# Designing an antibody Fv against a Bacteroides DUF4248 protein

The target is a DUF4248 domain-containing protein from an unclassified Bacteroides.

Target sequence: MHQTLTPRSYGVKELASIYFPNIAPASASIRLKRWIRTTPALLTALAETNYRLSSRILTPRQVEIICTEFGQP

Starting Fv, numbered sequentially along each chain: VH: EVQLVESGGGLVQPGGSLRLSCAASGFDISDYSMHWVRQAPGKGLEWVAYIFVSMGSISYADSVKGRFTISADTSKNTAYLQMNSLRAEDTAVYYCARDEYKIDEDTGLVYLLGAAYWGQGTLVTVSS VL: DIQMTQSPSSLSASVGDRVTITCRASQSIDDYLAWYQQKPGKAPKLLIYSASRLHSGVPSRFSGSRSGTDFTLTISSLQPEDFATYYCQQNYEYPRTFGQGTKVEIK

A model of the two together, with the target as the first chain:
Amino acid sequence: MHQTLTPRSYGVKELASIYFPNIAPASASIRLKRWIRTTPALLTALAETNYRLSSRILTPRQVEIICTEFGQP
Amino acid sequence: EVQLVESGGGLVQPGGSLRLSCAASGFDISDYSMHWVRQAPGKGLEWVAYIFVSMGSISYADSVKGRFTISADTSKNTAYLQMNSLRAEDTAVYYCARDEYKIDEDTGLVYLLGAAYWGQGTLVTVSS
Amino acid sequence: DIQMTQSPSSLSASVGDRVTITCRASQSIDDYLAWYQQKPGKAPKLLIYSASRLHSGVPSRFSGSRSGTDFTLTISSLQPEDFATYYCQQNYEYPRTFGQGTKVEIK
């Protein structure tokens, strides 16, 4: 059963912990950022949103883009 | 090495149809926005359409909407432009182009570059 | 749709001259503006992205700047190989739109 993310802004650690619930939030954040950095389709789409890899907060649009590429957690 | 090769141009009568192909190599076309840009003889550049397969996104210029259809076959790594109801004003060299991004290592900002890769172009002539 | 008004349509200059080309957007486009160079019979080549950033391999004599909705491409010391037509393009929204082009001729 897929849990659909609420359309809103998320912290990077918050979103990462939803995708990787069994590791520490800081480690989950590093893993999510690595996913993003290594996924050309995602970087191409995020390039239109003023996305920063160093961001701690993701806009609702950025969350939508990430969930479209990676699927619902 | 990224390469884009257009084909399918030629001479066609008004009201006719042509299908242009953009064969891509060195990358997966589903990961990037793929664009068609045209240039009428002696004129400037005009953006025509784009497709971004991974995001399910397509858009057209108003001048071609309803007559042109952009598509992609990811198994052949090829984008297409189906051109119907052709008019004399559609006479142009048609370029295929790919968007690029760049990550600023200092700030982590992901920049949109625009079209960093272009094919050689294919000529479409619409003439009686 | 966003209109890009580019000027001048053409110019003639000597090797070593400073050349300035301008492009005005009909509405705010942030820094989402690219500059392209096109030589006869060839595809366009990306020079500048995000209004002011040089694409890889582009000589440092090229620079871009923004003031509000006005964008400028500058060639600080024109070289013989800079004979070309230059286009701005907004990539803020679809449909993406080009300026009309500026033909630079070397005297």

All structures here are computed, and each effect on binding is a judgment drawn from the modelled interface rather than a measurement.

## CDR-H3 and the surrounding loops

Trial 1 makes two mutations in CDR-H3, VH Leu109Phe and VH Leu112Phe. Leu109 lies against target Asn50 and Arg52, and Leu112 against target Ala47. The predicted effect is negative, so the starting design remains the current lead. The variant cannot be placed on the target with confidence. One of the larger rings may crowd the interface, but this pair cannot tell us which.

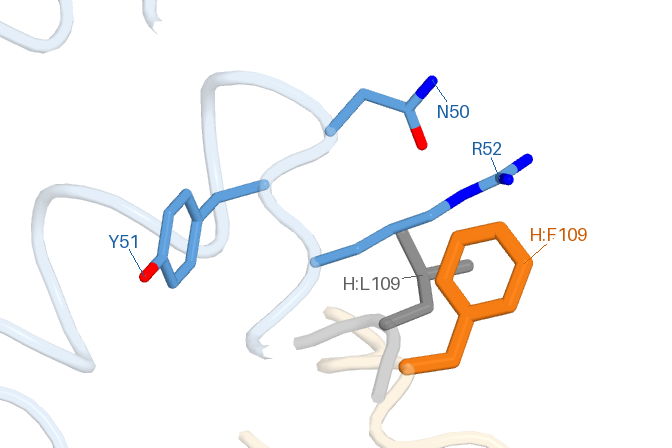
VH Leu109Phe near target Asn50, Tyr51 and Arg52, with the old side chain gray, the new one orange and the target's residues blue. These views use one predicted model apiece and draw its polar contacts as dashes; the text follows the consensus of the predictions, so the two can differ.

Trial 2 combines VH Phe52Ile with VL Arg96Ser. Phe52, in CDR-H2, covers target Ala41, Thr44 and Ala45, while Arg96, in CDR-L3, forms a salt bridge with target Glu48. Together they have a negative predicted effect, and no reliable binding mode emerges. Serine cannot replace the arginine's charge, a plausible cause, although the branched isoleucine could also fit poorly.

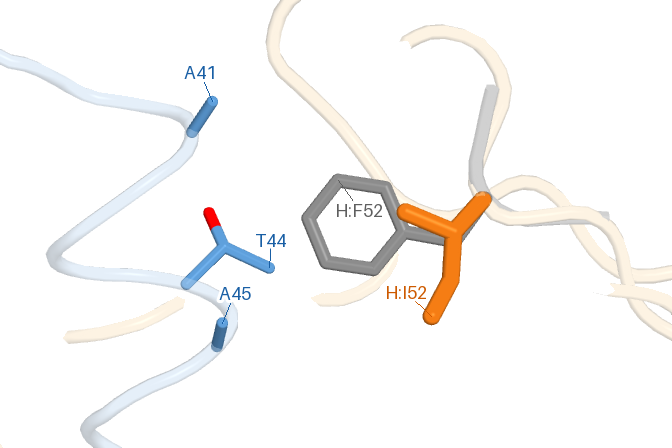
VH Phe52Ile, laid onto the earlier design's pose, with target Ala41, Thr44 and Ala45.

In trial 3 the mutations are VH Thr107Ser and VL Tyr32Ile. Thr107 only grazes target Arg52 and Ser54; Tyr32, in CDR-L1, meets target Glu48 and Asn50 and hydrogen-bonds to the latter. The predicted effect is neutral, and the current lead stands. Ser107 stays peripheral, and Ile32 keeps just a faint contact with Asn50. The tyrosine's hydrogen bond therefore seems dispensable.

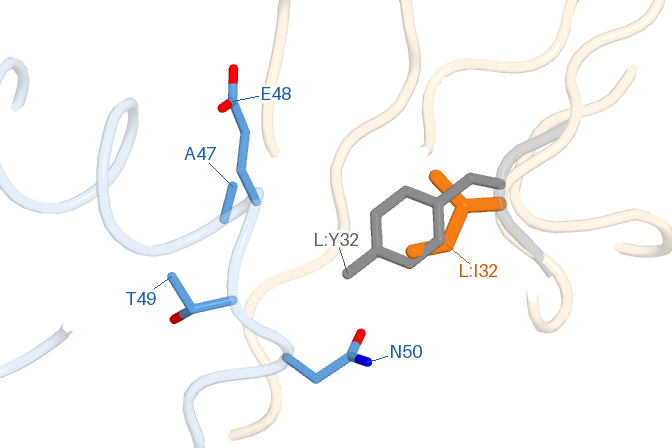
VL Tyr32Ile beside target Ala47, Glu48, Thr49 and Asn50.

Trial 4 pairs VH Asp31Ile with VH Leu112Phe. Asp31, in CDR-H1, rests against target Pro40 and Ala41 and makes a backbone hydrogen bond to target Thr44; Leu112 contacts Ala47. Here the predicted effect is negative, and the position of the Fv becomes uncertain. Phe112 has now appeared in two unfavorable variants, which suggests limited room beside Ala47, though the loss of Asp31 may contribute.

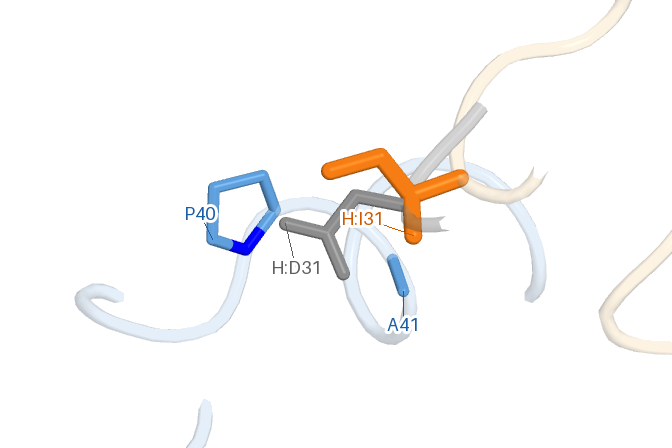
VH Asp31Ile next to target Pro40 and Ala41.

## CDR-H2 and the aromatic contacts

Trial 5 introduces VH Phe52Leu, at the position facing target Ala41, Thr44 and Ala45, and VH Asp106Glu, where the aspartate has no steady target contact. The predicted effect is positive, and both mutations enter the current lead. Leu52 keeps Thr44 and Ala45, while Glu106 remains out of contact. Elsewhere, VH Met55 gains target Ile65, VL Tyr94 gains target Glu48, and VL Tyr32 loses its earlier hydrogen bond to Asn50. A smaller side chain at 52 may let the Fv settle differently against the helix, but neither mutation is tested alone.

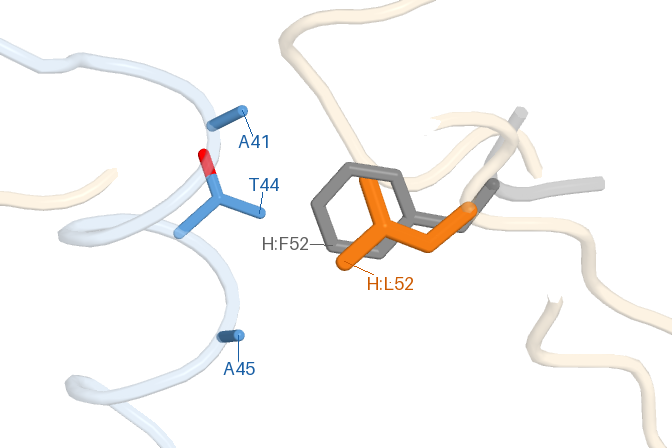
VH Phe52Leu with target Ala41, Thr44 and Ala45.

Two tyrosines change in trial 6, through VH Tyr32Asp and VH Tyr101Phe. Tyr32 brushes target Pro40 and Thr44, and Tyr101 sits against target Pro40, Leu43 and Thr44. A large negative effect is predicted, with no dependable arrangement of the complex. Phe101 lacks only a hydroxyl, whereas Asp32 trades a whole ring for a charge near a nonpolar patch, making it the likelier cause.

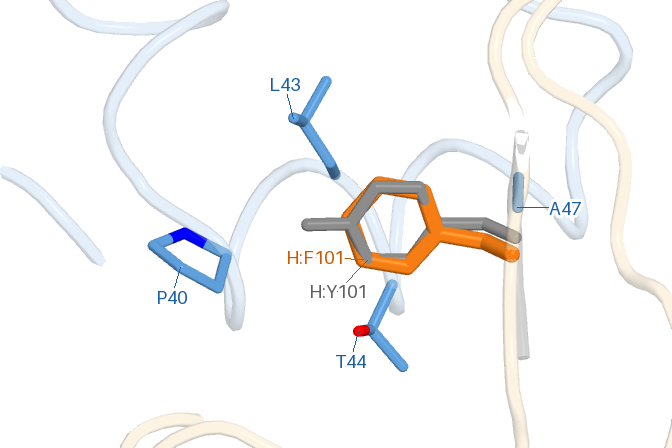
VH Tyr101Phe among target Pro40, Leu43, Thr44 and Ala47.

Trial 7 tests VH Ile29Leu and VL Tyr32Phe. Ile29 has no lasting contact with the target. In the current lead, VL Tyr32 touches target Glu48 and hydrogen-bonds to the backbone of target Ala47 and Asn50. The pair has a positive predicted effect and is carried forward. Phe32 lies against Glu48 and Asn50, VL Asp30 picks up a hydrogen bond to Asn50, and Leu29 stays clear of the target. The ring appears sufficient without its hydroxyl, although Leu29 could also help by adjusting CDR-H1.

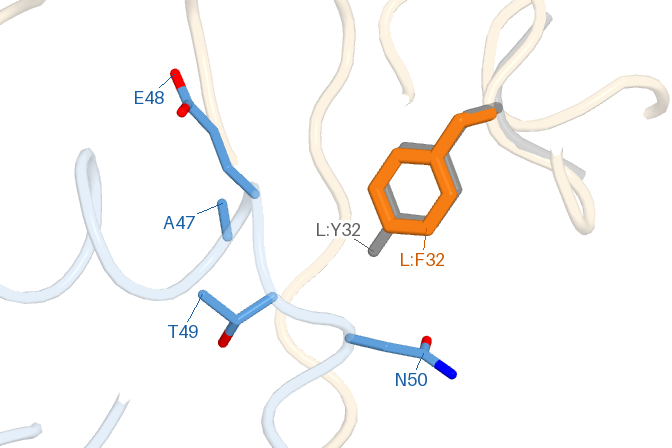
VL Tyr32Phe alongside target Ala47, Glu48, Thr49 and Asn50.

Trial 8 changes position 32 in both chains, with VH Tyr32Met and VL Phe32Leu. The VH ring skims target Pro40 and Thr44, and the VL ring contacts target Glu48 and Asn50. The predicted effect is strongly negative, and the variant finds no convincing pose. Since isoleucine was tolerated at VL 32 in an earlier background, suspicion falls somewhat more on the loss of VH Tyr32.

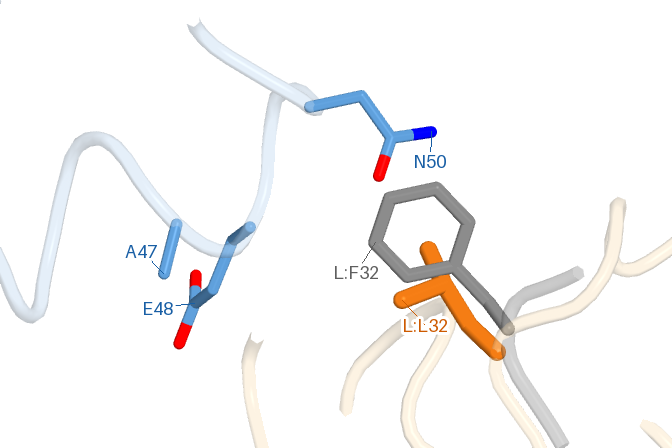
VL Phe32Leu near target Ala47, Glu48 and Asn50.

## The CDR-H3 return strand and CDR-H1

Trial 9 brings in VH Leu109Gln and VH Leu112Gln, replacing the leucines against target Asn50 and Arg52 and against target Ala47, respectively. For this pair the predicted effect is large and negative. Gln109 retains only Arg52, Gln112 still reaches Ala47, and VH Tyr101 loses target Thr44. Burying an amide without a hydrogen-bond partner is costly, so at least one of these sites probably needs a nonpolar side chain.

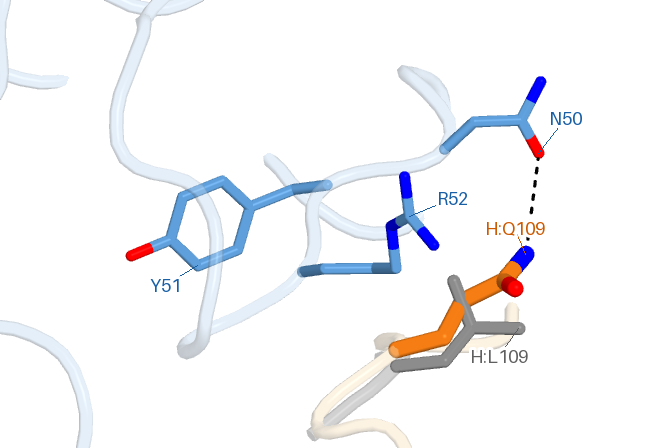
VH Leu109Gln with target Asn50, Tyr51 and Arg52.

Trial 10 applies VH Ser30Gly and VH Ser54Thr. Both serines lie at the fringe of target Ala41, and Ser54 also approaches target Thr68 and Glu69. The predicted effect is essentially nil, and neither mutation is kept. Gly30 remains marginal, Thr54 makes firmer contact with Ala41, and VH Met55 exchanges target Ile65 for Ala41 and Leu42. Meanwhile VH Tyr101 loses target Pro40, and VH Thr107 loses a backbone hydrogen bond to target Ser54. The gains and losses seem to cancel.

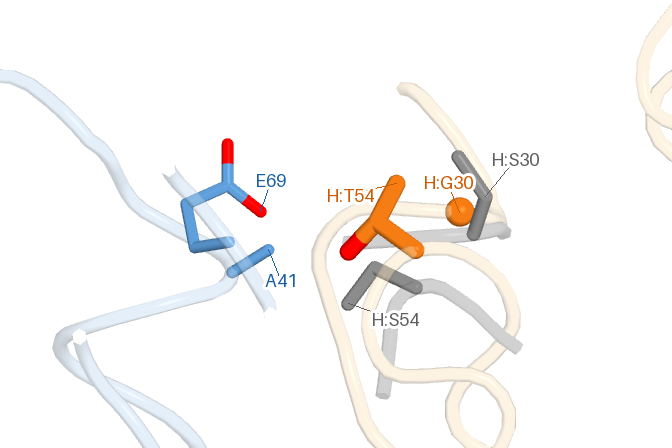
VH Ser54Thr and VH Ser30Gly near target Ala41 and Glu69.

Trial 11 makes two conservative mutations, VH Asp31Asn and VH Tyr32Phe. Asp31 contacts target Pro40, Ala41 and, through a backbone hydrogen bond, Thr44; Tyr32 lightly touches Pro40 and Thr44. The predicted effect comes out negative. Both new residues keep the same contacts, so these do not explain the result. The aspartate's charge or the tyrosine's hydroxyl may matter indirectly.

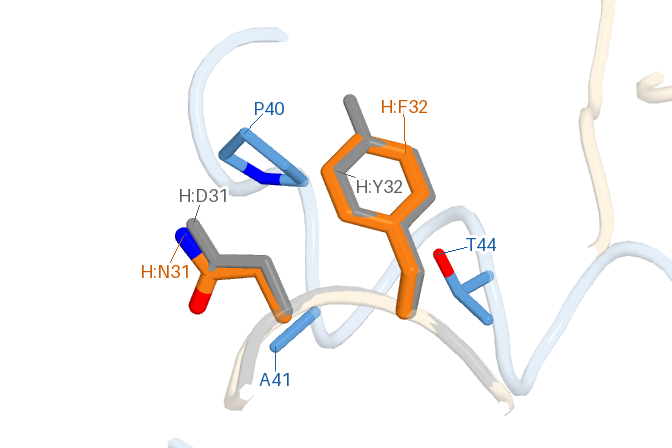
VH Asp31Asn and VH Tyr32Phe facing target Pro40, Ala41 and Thr44.

Trial 12 joins VH Leu109Phe to VH Tyr111His. Leu109 lies against target Asn50 and Arg52, while Tyr111 just reaches target Ala47. This combination has a positive predicted effect and becomes the current lead. Phe109 and His111 keep the same partners, and VH Tyr32 closes in on target Pro40. A flat ring may cover the Asn50 and Arg52 side chains better than leucine, though His111 could share the credit. That Phe109 fits here also points toward Phe112 as the difficulty in trial 1.

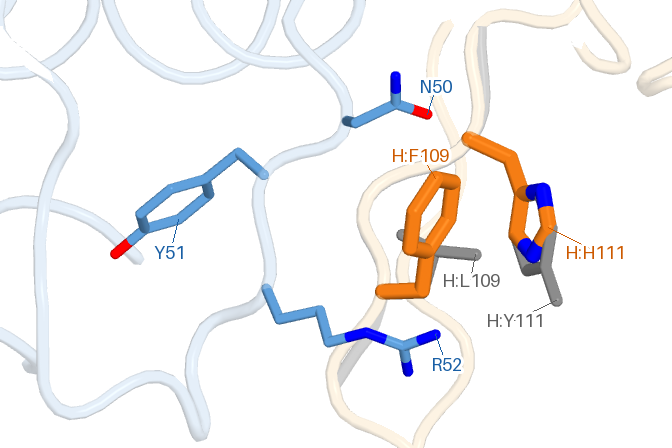
VH Leu109Phe beside target Asn50, Tyr51 and Arg52.

## The CDR-H3 turn and the surface around target Glu48

Trial 13 consists of VH Asp31Met and VH Gly108Met. Asp31 sits against target Pro40 and Ala41 with its backbone bond to Thr44, and Gly108 makes a backbone-to-backbone hydrogen bond with target Leu53. The predicted effect is sharply negative. Both bonds survive, and Met108 adds contact with Leu53 and target Ser54, but Met31 loses Pro40 and VH Thr107 loses its backbone bond to Ser54. A side chain at 108 may distort the turn, and replacing Asp31 may add to the cost.

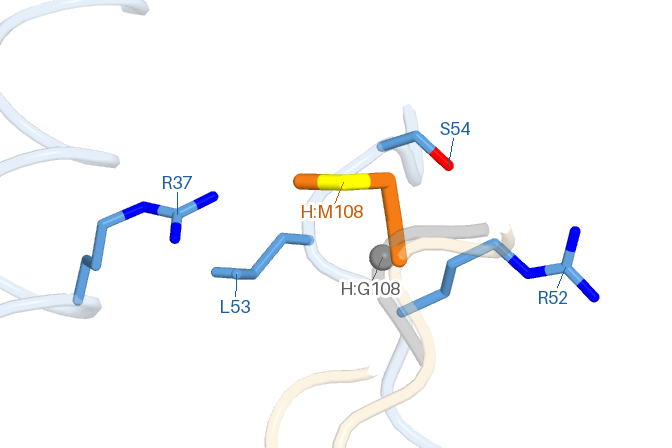
VH Gly108Met near target Arg37, Arg52, Leu53 and Ser54.

In trial 14, VH Tyr101Phe accompanies VL Asp30Ala. Tyr101 contacts target Pro40 and Leu43, and Asp30 hydrogen-bonds to target Asn50. The predicted effect is neutral, leaving the current lead in place. Phe101 holds both contacts and adds target Thr44, while Ala30 has no steady partner. Unless the two changes offset each other, neither the hydroxyl nor that hydrogen bond matters much. This supports blaming VH Asp32 in trial 6.

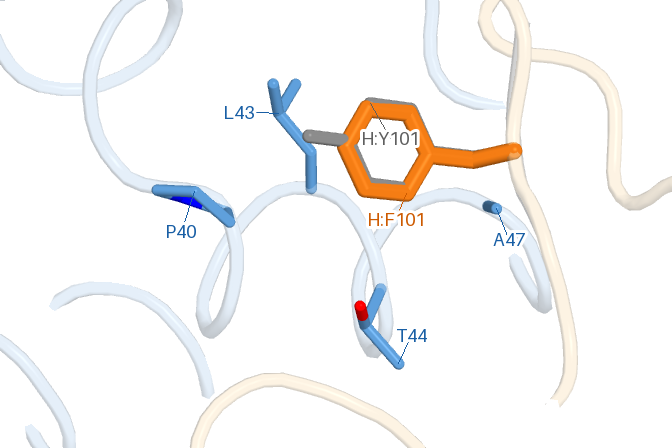
VH Tyr101Phe with target Pro40, Leu43, Thr44 and Ala47.

Trial 15 turns to VL Phe32Trp and VL Tyr94Pro. Phe32 touches target Glu48 and Asn50, and Tyr94, in CDR-L3, both leans on Glu48 and hydrogen-bonds to it. The outcome is a large negative predicted effect, with no trustworthy placement of the Fv. Proline cannot donate that hydrogen bond and may reshape the loop, while tryptophan may be too bulky.

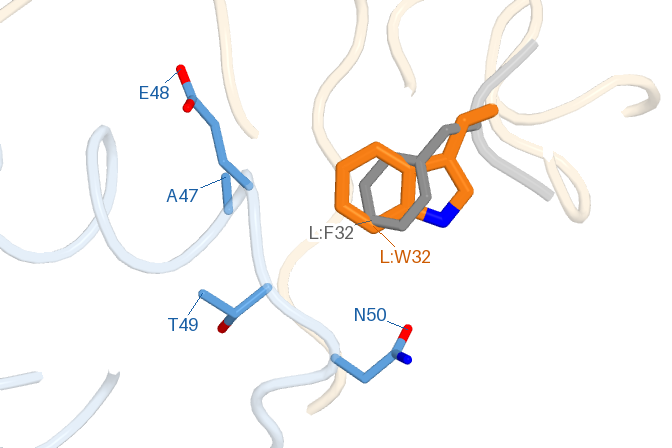
VL Phe32Trp next to target Ala47, Glu48, Thr49 and Asn50.

Trial 16 couples VH Tyr101Met with VL Tyr94Lys, replacing the ring against target Pro40 and Leu43 and the ring bonded to target Glu48. Their predicted effect is strongly negative, and the complex is left poorly defined. Lysine could in principle pair with Glu48, but a flexible chain may be a poor substitute for a rigid ring at either site.

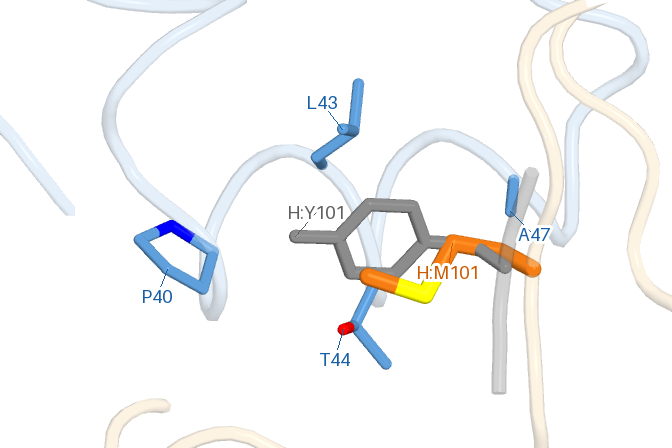
VH Tyr101Met among target Pro40, Leu43, Thr44 and Ala47.

Trial 17 makes VH Gly108Ala and VH His111Thr. Gly108 pairs its backbone with that of target Leu53, and His111 grazes target Ala47. The predicted effect is negative by a wide margin. Ala108 keeps the bond and touches Leu53, as VH Val110 now does, while Thr111 stays marginal. VH Thr107 moves its backbone bond from target Ser54 to Arg52, and VH Tyr32 and Tyr101 both lose target Pro40. Both replacements of Gly108 coincide with loss of the Ser54 bond, suggesting that the turn needs glycine's backbone freedom, though Thr111 may contribute.

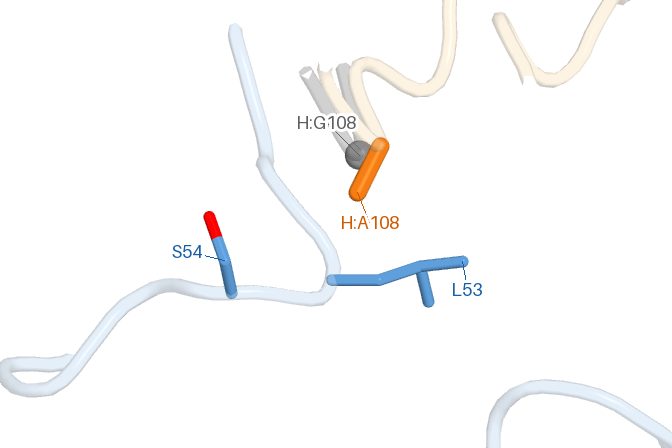
VH Gly108Ala beside target Leu53 and Ser54.

Trial 18 combines VH Ser33Ala and VH Asp99His. Ser33 lightly contacts target Thr44 and Glu48, and Asp99 places its negative charge close to that of Glu48. A large negative effect is predicted. Ala33 only brushes Thr44, His99 has no steady target contact, VH Tyr32 loses target Pro40, and VH Met55 loses target Ile65. Removing a like charge might be expected to help, so Asp99 or Ser33 may have a structural role within the Fv.

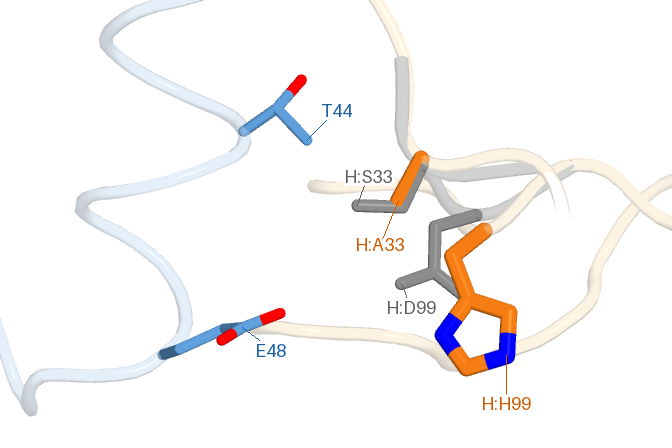
VH Ser33Ala and VH Asp99His near target Thr44 and Glu48.

## The interface as a whole

The best design is the one from trial 12. It carries VH Ile29Leu, Phe52Leu, Asp106Glu, Leu109Phe and Tyr111His, together with VL Tyr32Phe. Its interface is modelled with confidence, and its predicted binding is far better than that of the starting design.

Final Fv: VH: EVQLVESGGGLVQPGGSLRLSCAASGFDLSDYSMHWVRQAPGKGLEWVAYILVSMGSISYADSVKGRFTISADTSKNTAYLQMNSLRAEDTAVYYCARDEYKIDEETGFVHLLGAAYWGQGTLVTVSS VL: DIQMTQSPSSLSASVGDRVTITCRASQSIDDFLAWYQQKPGKAPKLLIYSASRLHSGVPSRFSGSRSGTDFTLTISSLQPEDFATYYCQQNYEYPRTFGQGTKVEIK

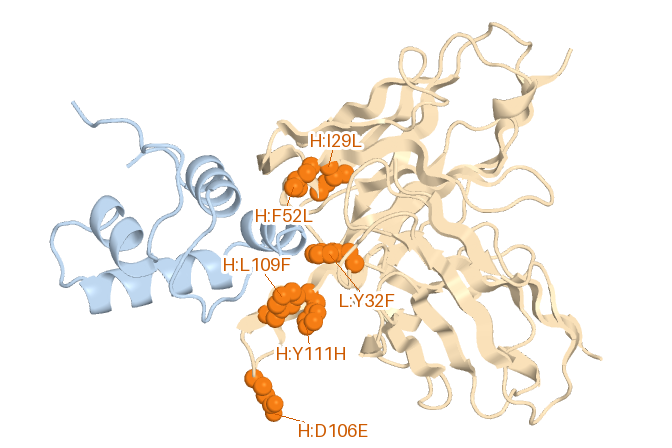
The whole final complex, with the target pale blue, the binder pale orange and the side chains that differ from the start as orange spheres.

The predictions favor largely nonpolar cover for the target helix from Pro40 to Ala47: an aromatic ring at VH 101 and leucines at VH 52 and 112, with VH Met55 reaching toward target Ile65 and Thr68. VH Asp31 and Tyr32 are best kept at the Pro40 end. Along the target loop from Asn50 to Ser54, the favored design uses backbone hydrogen bonds from VH Thr107, Gly108 and Val110, with phenylalanine at VH 109. VH Ile103 and Glu105, which no trial varies, provide nonpolar contact and a salt bridge at target Arg37. Around target Glu48, the predictions favor VL Arg96 for charge, VL Tyr94 for a ring and a hydrogen bond, and phenylalanine at VL 32.

They disfavor variants with a side chain at VH 108, phenylalanine at VH 112, glutamines at VH 109 and 112, or replacements for the Glu48 partners VL Tyr94 and Arg96. VH Ser33 and Asp99 are also safer left alone, despite the apparent charge repulsion at 99. Because every trial changes two residues, these preferences for individual positions remain inferences.